# Designing a minibinder against dihydroneopterin aldolase

The target is dihydroneopterin aldolase from unclassified Betaproteobacteria: MSLLTTKEFTDCRCIFFDELELSARIGVHPEEQNRTQKILVWLKLYLPQKNASSPSDNIKHVLDYDNVRAGITAIVSERHFYLQETLIDKIAAFCIELRNIKAVEVKIAKVEAYENCKAVGIEVIKWK

The starting binder: SEPAKQQNEMLTKLVEMASAIENTESPSVAQRALNALRRVLEDAEAFRREHGADPKIEEIIQKARELIAKYEEKVRRMQ

Backbone model:
């Protein structure tokens, strides 16, 4: 269910990344140290529609998708994270501080943790 | 193979983070990308210790060092 269907977000646009695949150093187990593993990231950024587009088709007037992607990639890449909770909190904090963001939804998942489980992860939502 | 895949991921991260530093107006993104370059260097050195030297890992290490040196002053000035 999307926040776009709620009263507080009726004049918002959602920008999203679906299943962003990243290589992360994450986990507490010894076999997870000193190596990367695949994680998936889902991101929804909610912005007021008047701040989400450019009447002049000028990229400087809209959210820079490349900067968001680069920021998330850099966060994931800058150190080893023992807990998914720590990583997702840093991603959410980065995203909520972006200009004109009203809310952010972030989900991350390890996809190699269990033989009998496609993914294990955590999802948060933050409001400005 | 898994070792070759790791080396390719390191190279990809070097290119991506260098591009991020060049193209971002955000001091926070630039600093985080520089930190990520330093992490790639550490990982590449650990890889060399574990698997031994080879031309590709030596190239990755040299490129990481060059990029870190190139961007340290730019990132500092953005702060």
């Amino acid at each position: 269910m999307s926040l776009l269907t709620t009263k507080e977000f009726t004049d918002c646009r959602c920008i999203f990344f679906d299943e962003l695949e990243l290589s992360a150093r994450i986990g507490v187990h010894p076999e997870e140290q000193n190596r990367t593993q695949k994680i998936l990231v889902w991101l929804k950024l909610y912005l007021p529609q008047k701040n989400a587009s450019s009447p002049s088709d000028n990229i400087k007037h809209v959210l820079d998708y490349d900067n968001v992607r680069a920021g998330i990639t850099a966060i994931v890449s800058e150190r080893h994270f023992y807990l998914q909770e720590t990583l997702i909190d840093k991603i959410a904090a980065f995203c909520i501080e972006l200009r004109n963001i009203k809310a952010v939804e972030v989900k991350i998942a390890k996809v190699e943790a269990y033989e009998n489980c496609k993914a294990v992860g955590i999802e948060v939502i933050k409001w400005k | 193979s898994e070792p070759a895949k790791q080396q390719n991921e390191m190279l990809t991260k070097l290119v991506e983070m260098a591009s991020a530093i060049e193209n971002t107006e955000s001091p926070s993104v630039a600093q985080r990308a520089l930190n990520a370059l330093r992490r790639v260097l550490e990982d590449a050195e650990a890889f060399r210790r574990e698997h031994g030297a080879d031309p590709k890992i030596e190239e990755i290490i040299q490129k990481a060092r060059e990029l870190i040196a190139k961007y340290e002053e730019k990132v500092r000035r953005m702060q």

All structures and binding outcomes here come from computation, not from measurement.

## 1. A36G

Binder A36, on helix 2, rests against target S77. What happens when glycine removes its methyl group?

Predicted binding is much weaker, and the candidate finds no reliable placement. The methyl may fill a small space, or glycine may loosen the helix. The starting design remains the parent, the best design so far.

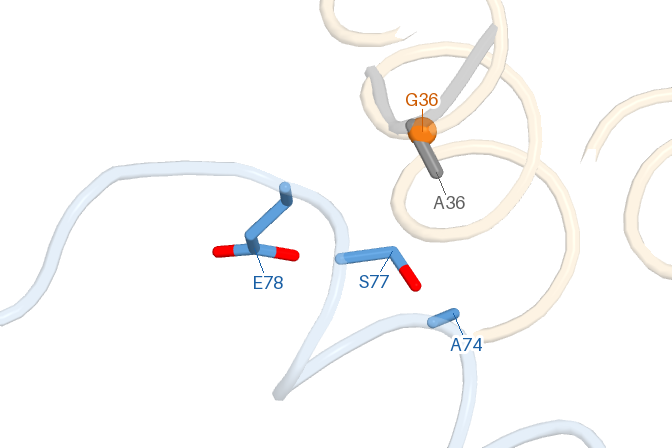
A36G laid onto the parent's pose near target A74, S77 and E78, with the old side chain gray, the new one orange and target residues blue. Dashes in these pictures mark polar contacts in a single prediction; the description keeps to bonds found in a majority of the models.

## 2. E9D and D43E

Binder E9, on helix 1, hydrogen-bonds to target S23 and T36, while binder D43, on helix 2, forms a salt bridge with target R25. Can these acids trade lengths?

The pair is predicted to be severely damaging, leaving no trustworthy pose. Both charges survive, so reach may matter, though either substitution could be responsible.

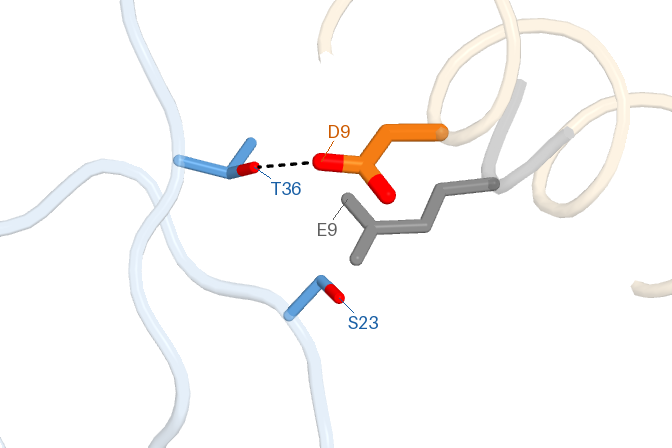
E9D beside target S23 and T36.

## 3. E16A and R39E

On helix 1, binder E16 grazes target R69 and T73. On helix 2, binder R39 lies against target E78, close to the like charge of target R25. How do an alanine and a charge reversal fare?

The modelled interaction gets far weaker, with no dependable pose. An acid at 39 might suit target R25 yet repel E78, although its effect cannot be separated from that of E16A.

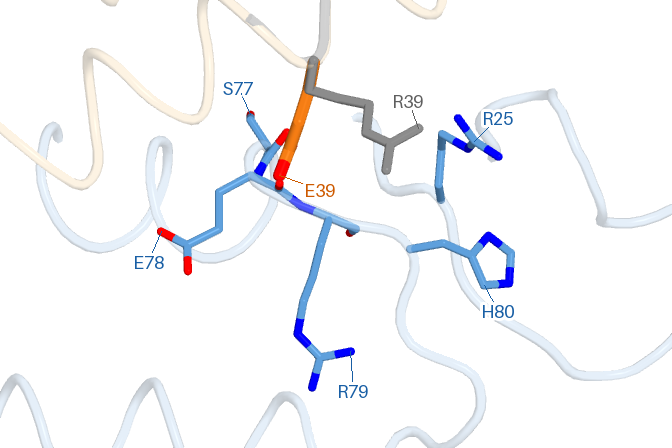
R39E laid onto the parent's pose near target R25, S77, E78, R79 and H80.

## 4. K13L and R39Q

Binder K13, on helix 1, touches target S77 and hydrogen-bonds to the backbone of target S23. Binder R39 lies between the target's R25 and E78. What follows if both positive charges go?

Predicted binding is stronger, and this candidate becomes the parent. L13 keeps the contact with target S77 without the hydrogen bond, and Q39 rests against target R25 and E78, while binder A36 loses its contact with S77. Relief of repulsion near R25 is a plausible reason, but leucine may contribute too.

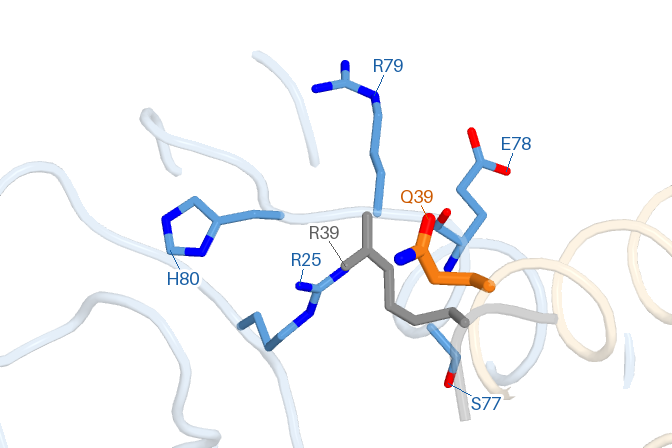
R39Q among target R25, S77, E78, R79 and H80.

## 5. A46R

Binder A46, far along helix 2, makes no lasting contact with the target. What does a long arginine do here?

It is predicted to be tolerated, with no clear gain, so the parent stays. R46 reaches target N34 but also approaches the positive charge of target R25, and the two effects may cancel.

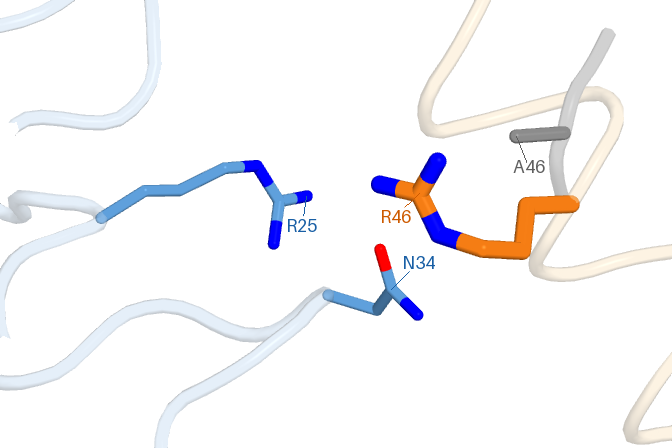
A46R with target R25 and N34.

## 6. A33T

Binder A33, on helix 2, only brushes target A74. How does threonine fare in its place?

Predicted binding is far weaker, and no convincing pose emerges. Threonine branches next to the backbone and suits helices less well than alanine, so crowding or helix strain may be the cause. A light contact need not mean spare room.

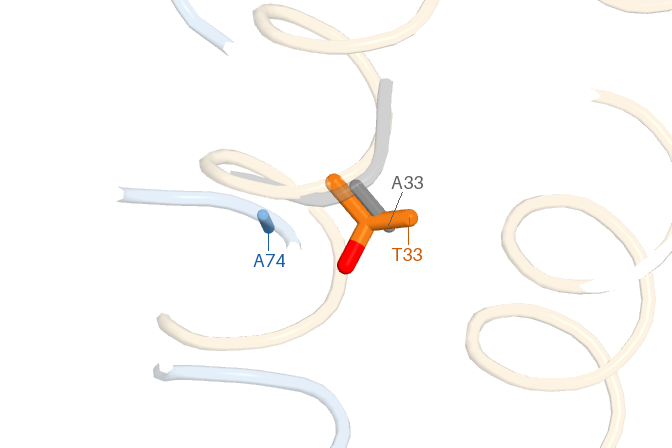
A33T laid onto the parent's pose beside target A74.

## 7. A46R and Q62A

Neither binder A46 nor Q62, on helix 3, touches the target consistently. What comes of changing them together?

The modelled interaction is essentially unchanged, and the parent is kept. R46 again meets target N34 and nears R25, while A62 stays out of contact. Position 62 seems to matter little to this interface.

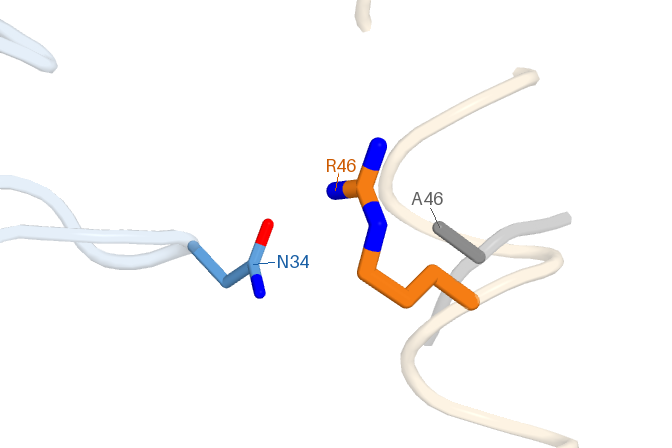
A46R near target N34.

## 8. R32A

Binder R32, on helix 2, lies against target I75 and forms a salt bridge with E78, with the target's positive K90 close by. What happens when it shrinks to alanine?

The substitution is predicted to be highly advantageous, giving a new parent. A32 nestles against target A74, I75 and E78. Binder N35 now touches and hydrogen-bonds to target E78, and binder A36 regains target S77. Gone are the hydrogen bonds from binder E9 to target S23 and T36, and from binder T24 to target N67.

Removing bulk and a charge near target K90 probably lets helix 2 settle more snugly, which outweighs the lost polar contacts.

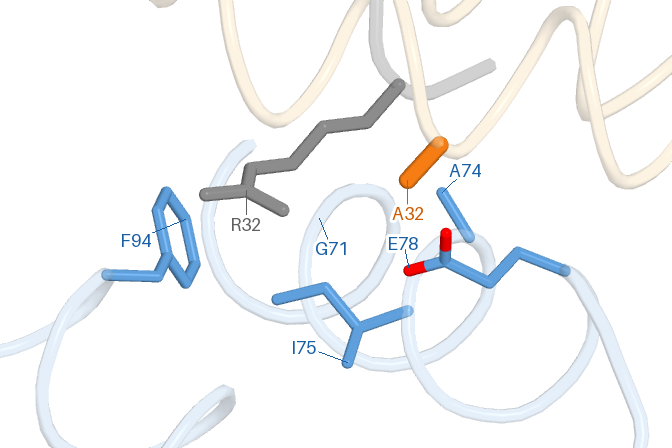
R32A facing target G71, A74, I75, E78 and F94.

## 9. A36L and D43E

Binder A36 sits against target S77, and binder D43 pairs with target R25. How does lengthening both side chains turn out?

The modelled interaction gets much weaker, and the placement becomes unreliable. Leucine may be too large for the space beside target S77. However, D43E has now appeared in two heavily weakened candidates and could itself be the cause.

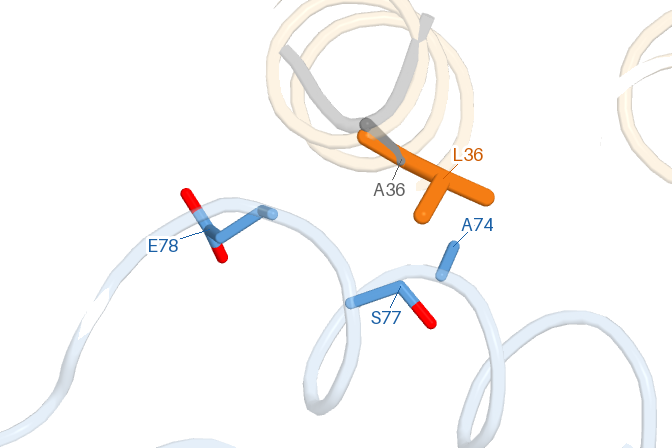
A36L laid onto the parent's pose near target A74, S77 and E78.

## 10. A46R

Binder A46 still has no stable partner on the target. Does arginine behave differently now that the parent carries A32?

Predicted binding is about the same, and the parent stands. R46 remains near target R25, this time without a steady contact to N34. Its position at the edge of the interface may explain the indifference.

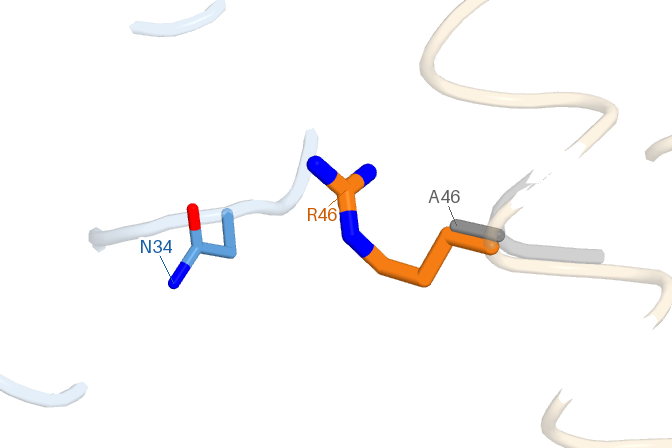
A46R shown with target N34.

## 11. V29L and A32S

On helix 2, binder V29 contacts target G71 and F94, and binder A32 contacts target A74, I75 and E78. What do a longer hydrophobic side chain and an added hydroxyl do?

Together they are predicted to be tolerated, without displacing the parent. L29 keeps valine's partners. S32 still touches target A74 and I75 and hydrogen-bonds to E78, while binder N35 loses its bond to that glutamate. One hydrogen bond appears simply to replace another.

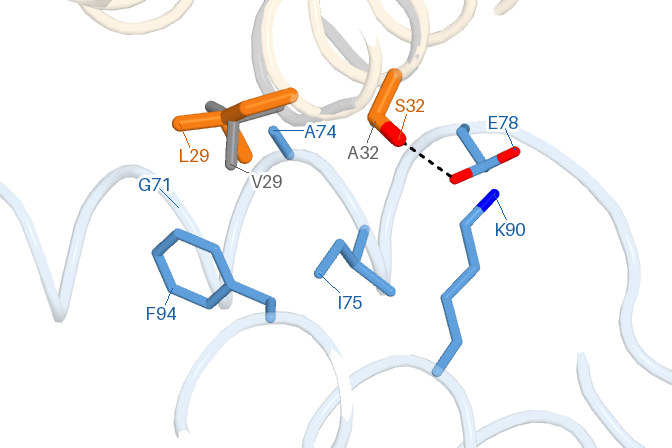
A32S and V29L with target G71, A74, I75, E78, K90 and F94.

## 12. S28I and Q39V

Binder S28, early in helix 2, has no persistent target contact, and binder Q39 leans on target R25. What if both become hydrophobic?

The modelled interaction gets stronger, and both substitutions pass into the new parent. I28 fits against target I75, K90, A93 and F94, and binder loop residue S26 also gains F94. V39 merely skims target R25, S77, E78 and R79. Covering a largely nonpolar patch with isoleucine is the likeliest explanation, although neither substitution is tested alone.

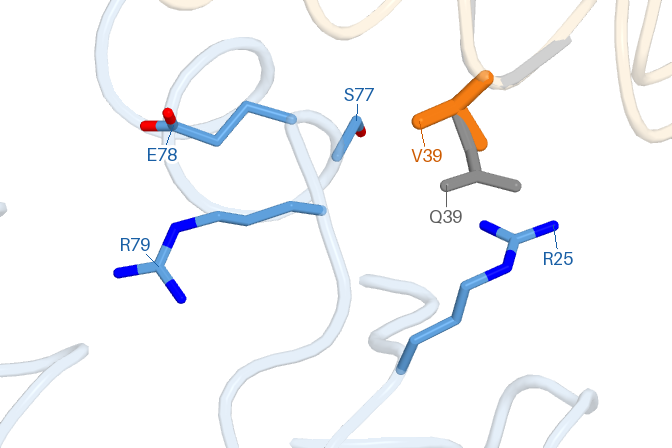
Q39V near target R25, S77, E78 and R79.

## 13. A32R

Binder A32 lies against target A74, I75 and E78. With I28 in place, what does restoring arginine do?

It is predicted to be very damaging, and the pose shifts. R32 touches target I75 and F94 and remakes the salt bridge with E78, again close to K90. The hydrogen bonds from binder E9 and T24 return, but binder I28 loses target I75 and K90, and binder S26 loses F94. Arginine seems to pry the binder away from the hydrophobic patch.

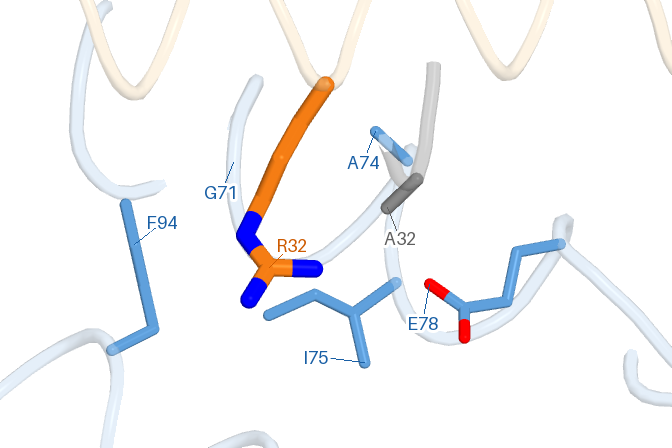
A32R facing target G71, A74, I75, E78 and F94.

## 14. V39R and D43H

Binder V39 lightly touches target R25, S77, E78 and R79, while binder D43 holds its salt bridge with R25. How do arginine and histidine fare?

Predicted binding is weaker. R39 contacts target R25, E78 and R79 but brings positive charge back beside R25, and H43 finds no steady partner. Repulsion, the missing salt bridge or both could account for the decline.

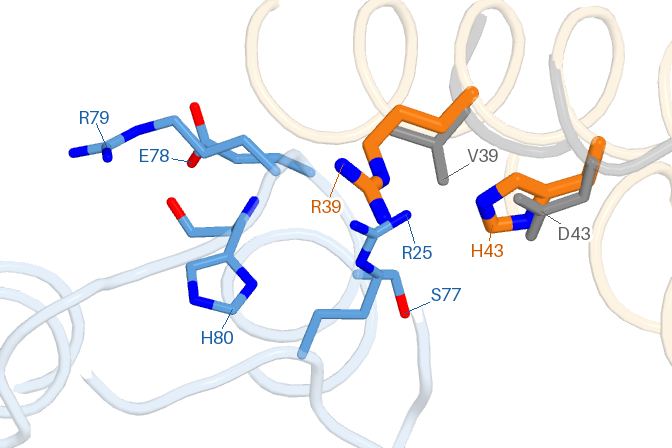
V39R and D43H with target R25, S77, E78, R79 and H80.

## 15. V29Y

Binder V29 sits against target G71 and F94. What does an aromatic ring do there?

The modelled interaction gets far weaker. Y29 adds contacts with target A70 and A74 and a hydrogen bond to the G71 backbone, and binder E16 gains a salt bridge with target R69. Yet binder L13, M17 and S26 lose target S77, T73 and F94, respectively. The ring probably acts as a wedge, gaining local contacts at the expense of the wider fit.

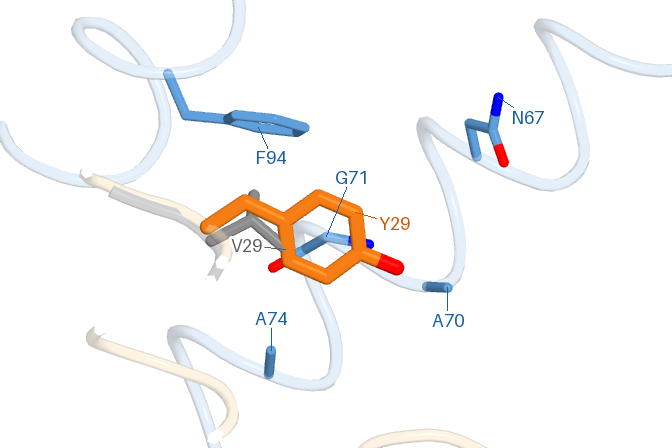
V29Y with target N67, A70, G71, A74 and F94.

## 16. L13E and V29A

Binder L13 rests on target S77, and binder V29 on target G71 and F94. What follows from making the first acidic and the second smaller?

This combination is predicted to be strongly damaging, and no credible pose remains. Glutamate may be costly to bury, and alanine may leave a gap beside target F94, but their shares of the loss are unknown.

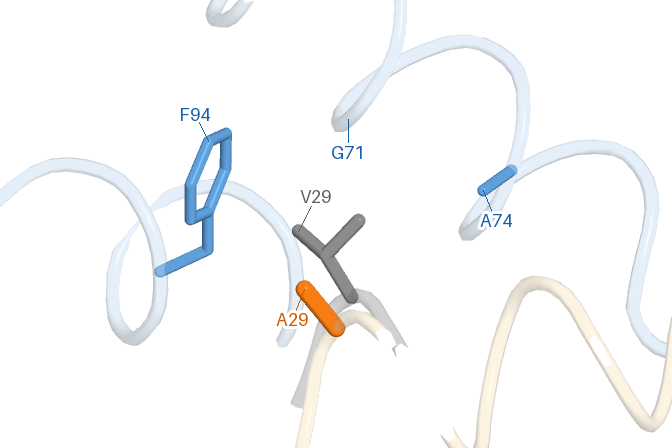
V29A laid onto the parent's pose near target G71, A74 and F94.

## 17. N35D

Binder N35, on helix 2, touches target E78 and hydrogen-bonds to it. How does the similarly shaped aspartate compare?

Predicted binding is weaker. D35 still touches target E78, but the hydrogen bond is gone and two negative charges now meet. Asparagine's amide can donate a hydrogen bond, whereas a charged aspartate cannot, which likely explains the difference.

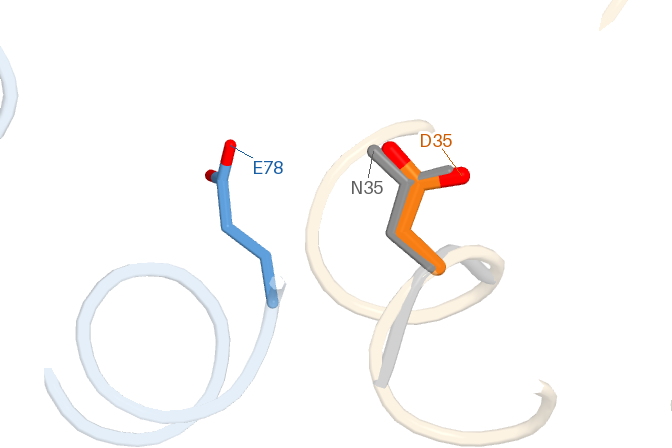
N35D beside target E78.

## 18. I28Y and A36S

Binder I28 contacts target I75, K90, A93 and F94, and binder A36 contacts target S77. What happens when both positions carry a hydroxyl?

The modelled interaction gets weaker, so the parent is retained. Y28 hydrogen-bonds to target K90 but loses A93, and S36 hydrogen-bonds to the target backbone at A74, S77 and E78. Binder E16 gains a salt bridge with target R69, while binder S26 loses target F94. The new polar bonds may not repay the cost of shedding water and disturbing the fit, though neither substitution can be singled out.

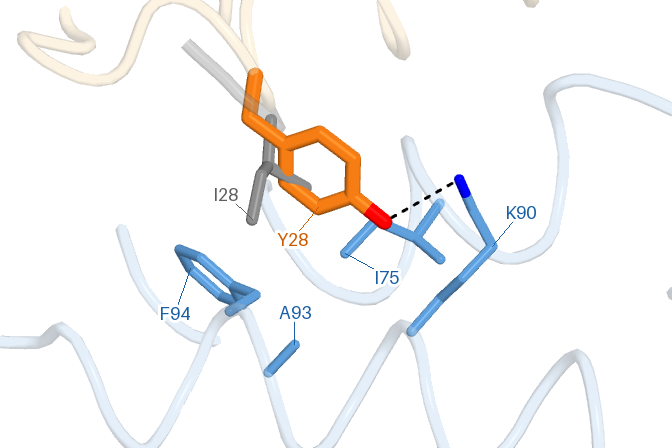
I28Y against target I75, K90, A93 and F94.

## The best design

Candidate 12 is the best overall, carrying K13L, S28I, R32A and R39V. Its predicted binding is much stronger than that of the starting design, and its interface is modelled with confidence.

Its sequence: SEPAKQQNEMLTLLVEMASAIENTESPIVAQAALNALRVVLEDAEAFRREHGADPKIEEIIQKARELIAKYEEKVRRMQ

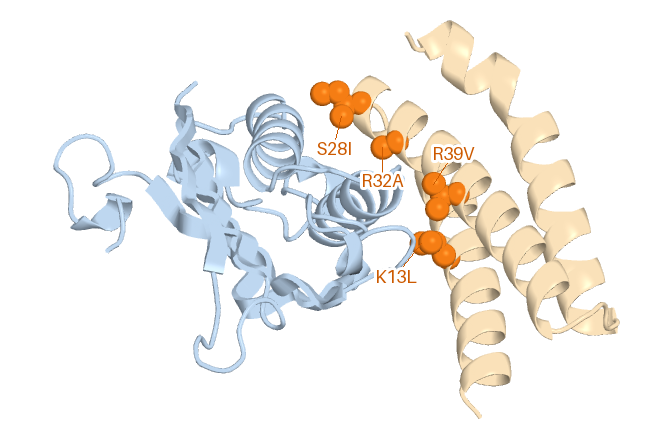
The final complex, with the target pale blue, the binder pale orange and side chains that differ from the start as orange spheres.

## What this target wants

The predictions favor a close fit of binder helix 2 against the target's helical surface around G71, A74, I75 and F94. Medium-sized aliphatic side chains suit binder positions 28 and 29: isoleucine at 28, and valine at 29, where leucine is tolerated alongside S32. Position 32 calls for a small residue, and alanine is the preferred choice at 33 and 36. Binder L13 and M17 support this core from helix 1 by contacting target T73, A74 and S77, while binder S26 touches target F94.

Among polar contacts, the predictions favor a hydrogen-bond donor, asparagine, at binder position 35 for target E78. The better designs also keep binder D43 paired with target R25 and have a neutral residue at 39, though that evidence comes from paired substitutions. Binder positions 46 and 62 seem to offer little.

The clearest things to avoid in the binder are arginine at 32, tyrosine at 29, threonine at 33, glycine at 36 and an acid at 35. Extra hydrogen bonds and salt bridges bring no predicted benefit here when they come at the cost of the snug nonpolar fit.